Mutating a minibinder against a bacterial cysteine-rich domain-containing protein

The target is a bacterial cysteine-rich domain-containing protein, or possibly one domain of it.

Target sequence: MKYGFYPGCSYKSEAGYKESVEAVCRAIGVELRELPDWNCCGATSMISMDAENAHLLTARIFALASKYGFDAVVTTCNACYTALRKTRKILKADAGLLAVINHQLVAEGLGITLLPKVRHLLEVFYQDIDAAAWTGKSPAGIGDIAVAAYYGCQLTRPWGDVDHPERPQMLDEFIKRLGYTVVDHSARTLCCGASHFFPYQDQCRPLVDKIIAEVRRKGAQVVTTLCPLCQLNLDAGQETRKGPPMPVPYFTQLAGLALGLSPVALGLDKLLNPIDTLLRKIR

Starting binder sequence: MKSVKEILSDENISEYIRFLVRLGKKHGFYLTEDNKELMRSAFEYMRDNEKATEENVFYLMMEIIRFVKSGDMEPMRRMFDLVKRM

Every structure described here, and every gain, loss or tie, is a computational estimate rather than a measurement.

The first candidate, A52W/R78H, is predicted to perform worse against the target than the starting design. The binder's Trp52 covers target Met46 and Met49, where alanine only grazed Met49, but several neighbouring contacts disappear. Binder Arg78 had hydrogen-bonded to the backbone of target Asp37 and Trp38, and the shorter histidine bonds to target Arg60 instead. Either crowding by tryptophan or the lost backbone bonds could be responsible. The starting design remains the running best.

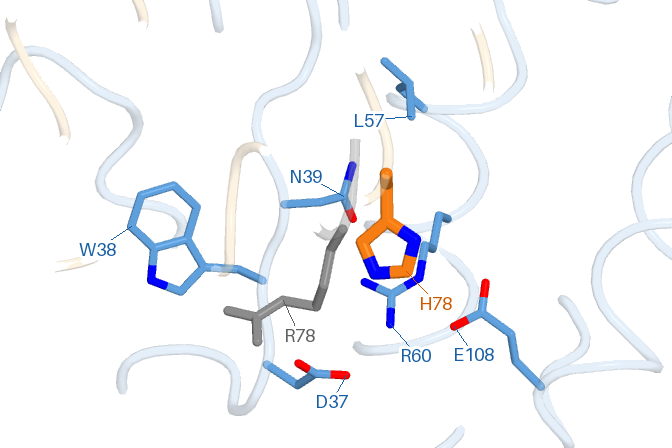
R78H is shown near target Asp37, Trp38, Asn39 and Arg60, with the old side chain gray, the new one orange and target residues blue. Here and below, any dashes link polar atoms that lie close in one sampled model; the text follows the consensus of the predictions, so the two can differ.

Once Y45E/F58W is made, the modelled interaction is about as strong as in the running best. Binder Tyr45 lay against target Met46 and Met49, and glutamate gives up both. Binder Trp58 rests on target Phe198 and Pro199 just as phenylalanine did. The tyrosine's contacts therefore seem dispensable, unless the larger ring compensates for them. Neither mutation is kept.

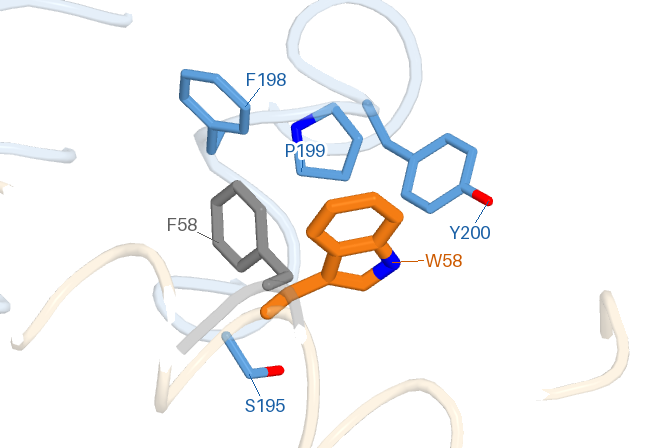
F58W is shown beside target Ser195, Phe198, Pro199 and Tyr200.

With R66Y/L82H, the binder is expected to be on par with the running best. Binder Tyr66 stays against the target loop bearing Cys9, Ser10 and Ser13, but lacks arginine's salt bridge to target Glu14 and its reach to Leu229. Binder His82 exchanges leucine's contact with target Leu56 for hydrogen bonds to target Arg60 and Glu108. The gains and losses may cancel, and the pair is set aside.

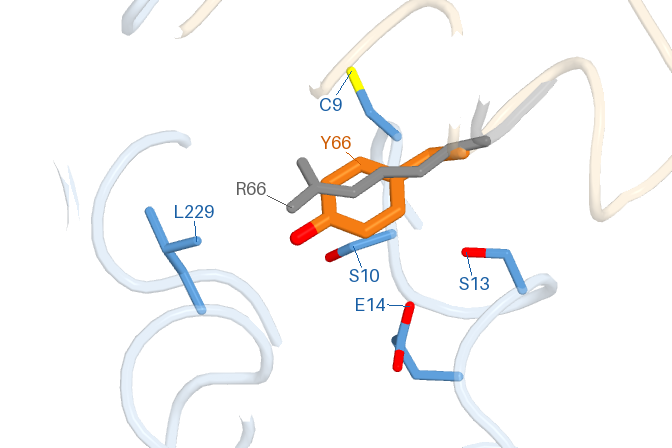
R66Y is shown with target Cys9, Ser10, Ser13, Glu14 and Leu229.

M79G/L82F seems to hurt predicted binding severely and is discarded. In the running best, binder Met79 sits among target Cys40, Met46 and Leu57, while binder Leu82 meets target Leu56, Leu57 and Arg60. The candidate cannot be placed reliably on the target, so its new contacts are unknown. Glycine removes a hydrophobic side chain and tends to destabilise helices, and phenylalanine may be too bulky, so either could contribute.

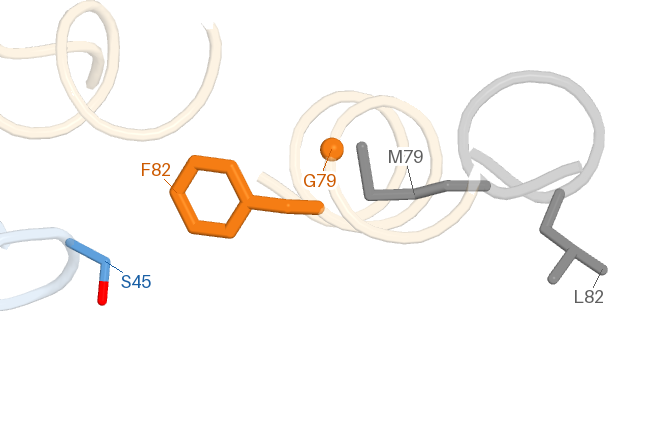
M79G/L82F is shown near target Ser45, with the old binder overlaid on the new pose.

The candidate P75W/R85K is computed to be a large regression from the running best and is also dropped. Binder Pro75 had nestled against target Trp38 and Asn39, its backbone hydrogen-bonded to that of target Cys40, and binder Arg85 had formed a salt bridge with target Glu108. No dependable arrangement emerges for the mutant. Lysine preserves the positive charge, which makes the bulky tryptophan the likelier cause, though the two are not separated.

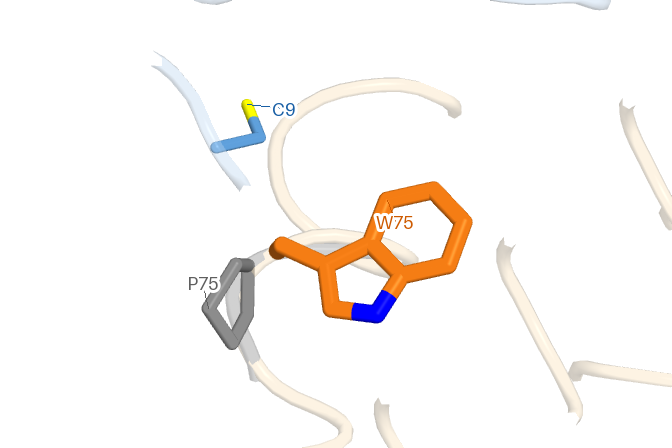
P75W is shown near target Cys9, with the old binder overlaid on the new pose.

Y45I/M79Y can be called a predicted loser for binding the target, and it is not kept. Binder Ile45 lets go of target Met46 and Met49. Binder Tyr79 retains methionine's partners, adds target Gly42 and hydrogen-bonds to target Ser45, but nearby binder Leu82 loses target Leu56. The rigid ring may displace its own helix, so a new hydrogen bond need not mean a better interface.

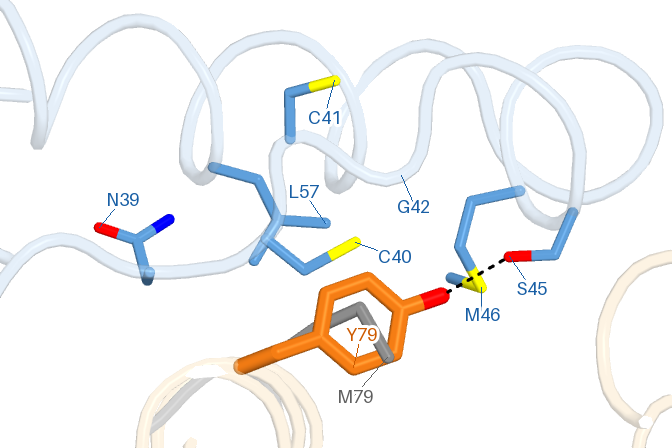
M79Y is shown among target Cys40, Gly42, Ser45, Met46 and Leu57.

Against the target, Y45A/R78D is predicted to perform far worse than the running best, which stays unchanged. The modelled complex is too uncertain for contacts to be read. Alanine removes the binder ring that lay on target Met46 and Met49, although losing those contacts was tolerated in Y45E/F58W. Binder Asp78 is more suspect, since its side chain cannot donate arginine's hydrogen bonds and would bring negative charge close to target Asp37.

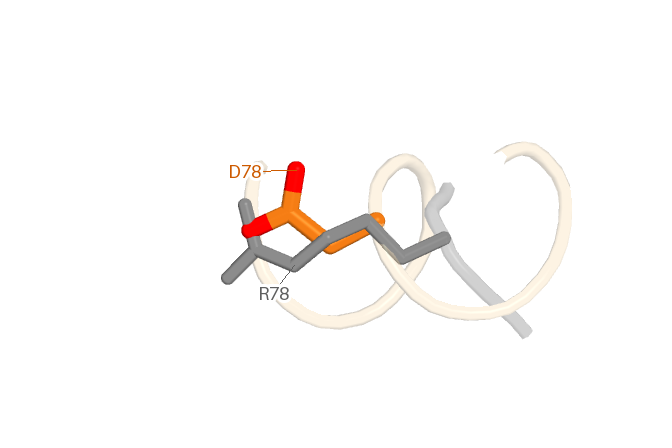
R78D is shown with the old binder overlaid on the new pose.

Once F19Y/S70A is made, the modelled interaction is strengthened. Binder position 19, in the second helix, has no lasting contact with the target as either residue. Binder position 70, in the fourth helix, only brushes target Lys12 before and after. The contacts do not explain the gain, although alanine's preference for helices might steady the binder's fold. Both mutations are carried forward in the new running best.

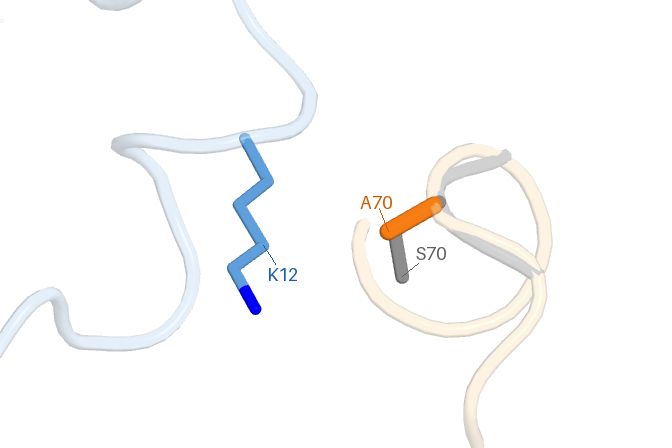
S70A is shown beside target Lys12.

With N49I/F58L, the design is expected to be a poorer binder than the running best, and neither mutation is retained. In a binder loop, Ile49 touches target Met49 as asparagine did. Binder Leu58 keeps target Pro199 but loses Phe198. The reduced coverage may matter, though isoleucine could also suit the loop less well than asparagine.

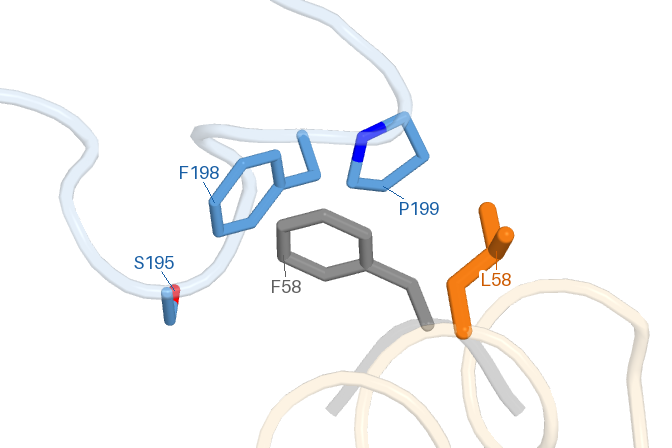
F58L is shown with target Ser195, Phe198 and Pro199.

F58E/R66F seems to make little difference to predicted binding. Binder Glu58 abandons target Phe198 and Pro199 for a hydrogen bond to target His196. Binder Phe66 gives up the salt bridge with target Glu14 but reaches target Leu229 and Leu232, hydrophobic partners that suit its ring. Both mutations could be neutral, or one could offset the other. The running best stands.

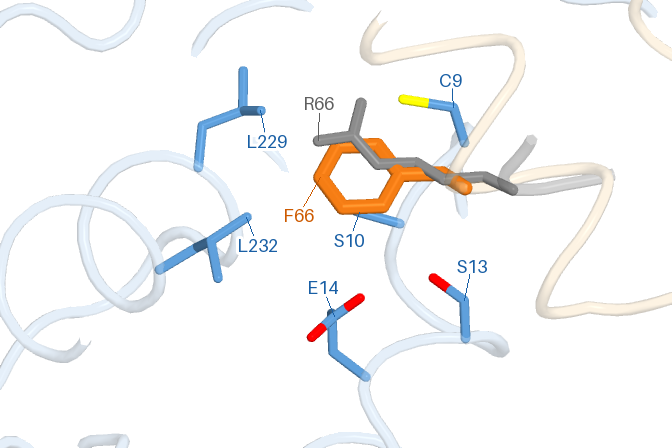
R66F is shown with target Cys9, Ser10, Glu14, Leu229 and Leu232.

The candidate K69A/R85H is a computed regression from the running best and is dropped. Binder Lys69 had only skimmed target Ser13, so alanine gives up little direct contact. Binder Arg85 had both a salt bridge to target Glu108 and a hydrogen bond to the backbone of target Gln104. Histidine, shorter and mostly uncharged, makes neither, which is the more plausible source of the loss.

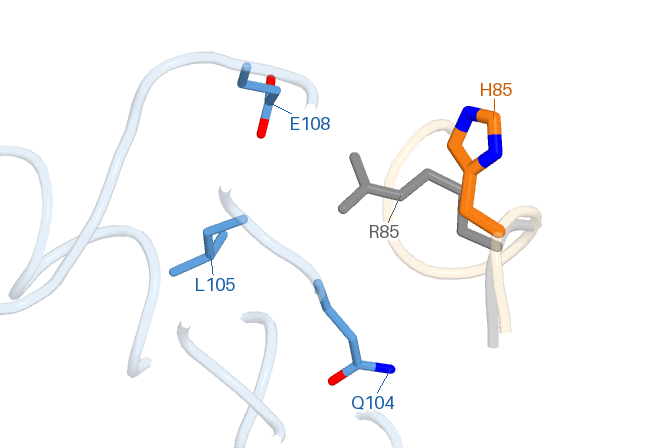
R85H is shown beside target Gln104, Leu105 and Glu108.

Y59F/P75A counts as a predicted loser by a wide margin and is rejected. Binder Tyr59 had hydrogen-bonded to the backbone of target Ala194, Ser195 and His196. Phenylalanine, lacking the hydroxyl, loses those bonds along with the contact to target Thr44. Binder Ala75 still touches target Trp38 but loses Asn39 and the backbone bond to Cys40. Each modest change thus appears to remove an anchor, and their shares of the damage are unknown.

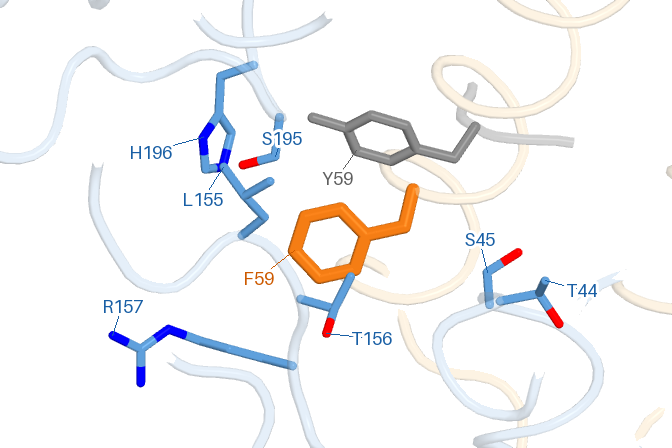
Y59F is shown with target Thr44, Ser45, Ser195 and His196.

Against the target, P75Y/M79R is predicted to perform far worse than the running best and is likewise rejected. It settles into no trustworthy position. Tyrosine may spoil the close fit of binder Pro75 along target Trp38 to Cys40, while arginine brings a large charged group to the site of binder Met79, beside target Met46 and Leu57. Each replacement of the proline has now accompanied a large loss, whatever the second mutation, which suggests that the proline matters.

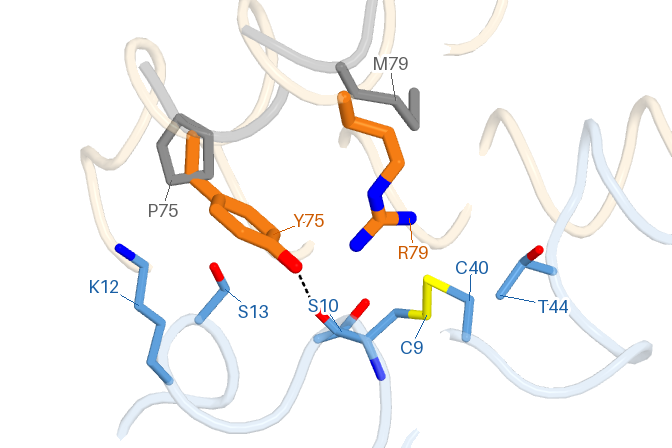
P75Y/M79R is shown near target Cys9, Ser10, Cys40 and Thr44, with the old binder overlaid on the new pose.

Once E54N/R66F is made, the modelled interaction is strengthened. Binder Asn54 drops glutamate's hydrogen bond to target Tyr200 and finds no steady partner. Binder Phe66 again trades the salt bridge for target Leu229 and Leu232, while remaining against Cys9, Ser10 and Glu14. Elsewhere, binder Glu63 gains contact with target Cys9, and binder Phe80 with target Met46. Better hydrophobic packing is a reasonable explanation, but R66F gave only a tie alongside F58E. Either F58E masked its benefit or E54N contributes here. This candidate becomes the running best, with F19Y/S70A still in place.

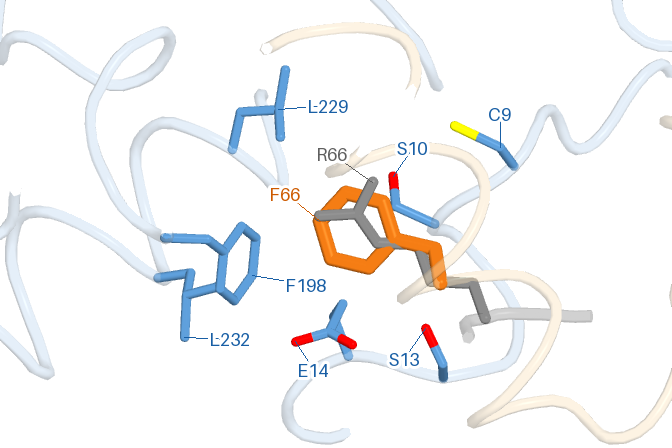
R66F is shown among target Cys9, Ser10, Glu14, Phe198, Leu229 and Leu232.

With M46I/K51F, the binder is expected to be on par with the running best. Binder Ile46 keeps target Met49 and exchanges target Ser45 for target Met46. Binder Phe51 makes only glancing contact with target Met49, against which lysine had rested, and binder Met62 and Phe80 lose target Phe198 and Met46, respectively. Extra hydrophobicity apparently offers little unless the side chain reaches its partner. The pair is not adopted.

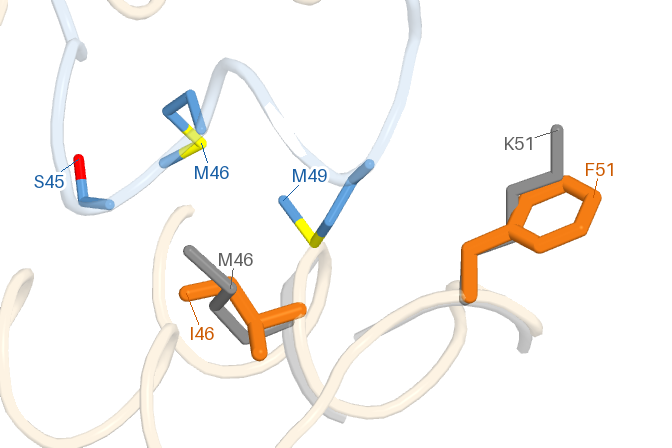
M46I/K51F is shown beside target Ser45, Met46 and Met49.

F58Q/M79K seems to leave predicted binding about where it was. In the running best, binder Phe58 lies against target Ser195, His196, Pro199 and Tyr200. Glutamine keeps all but Pro199 and adds a hydrogen bond to the His196 backbone. Binder Lys79 preserves methionine's contacts with target Cys40, Met46 and Leu57 and bonds to target Ser45. Its slender hydrocarbon stem probably stands in for methionine while its charged tip finds a polar partner. Neither mutation is carried forward.

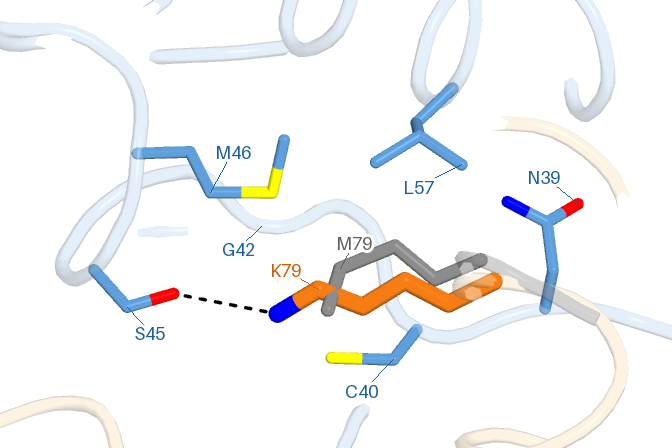
M79K is shown among target Cys40, Ser45, Met46 and Leu57.

The best design overall is therefore F19Y/E54N/R66F/S70A, which is predicted to bind far better than the starting design, with a confidently modelled interface.

Final binder sequence: MKSVKEILSDENISEYIRYLVRLGKKHGFYLTEDNKELMRSAFEYMRDNEKATNENVFYLMMEIIFFVKAGDMEPMRRMFDLVKRM

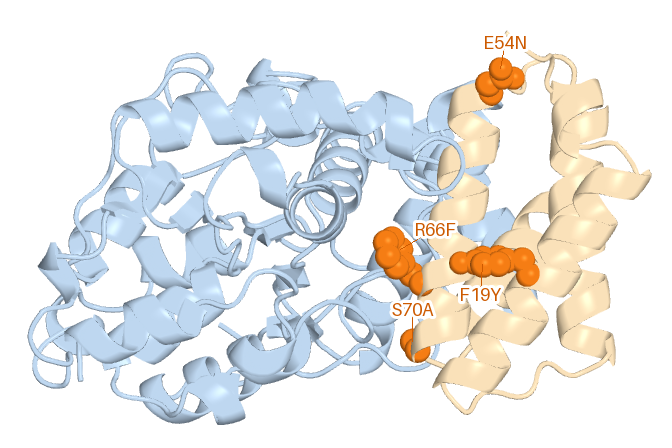
The whole final complex is shown with the target pale blue, the binder pale orange and the F19Y/E54N/R66F/S70A side chains as orange spheres.

The predictions favor an interface carried mainly by the binder's fourth and fifth helices, although the paired mutations make each positional preference an inference. In the fourth helix, they favor phenylalanine at 66, reaching target Leu229 and Leu232, and tyrosine at 59, lying between target Thr44, Ser45 and Ser195. Binder Asn56 and Glu63 supply hydrogen bonds around target Ser45, and binder Phe67 covers target Cys9, Trp38 and Cys40, though none of these three was varied. Binder Tyr19, Asn54 and Ala70 belong to the favored combination despite having little or no contact with the target.

In the fifth helix, the predictions favor proline at 75 against target Trp38 to Cys40, and long, positively charged arginines at 78 and 85 for target Asp37 and Glu108. Binder position 79 appears to want a slender, flexible chain such as methionine or lysine beside target Met46 and Leu57, while position 82 accepts leucine or histidine. Binder position 58 is fairly permissive, with tryptophan, glutamate and glutamine all appearing in ties, though leucine appeared in a loss. No candidate altering the binder residues around target Met49 brought a gain. The predictions argue most against replacing binder Pro75, shortening or reversing the charge of Arg78, and removing the hydroxyl of Tyr59, and they also discourage histidine at 85 and glycine, tyrosine or arginine at 79.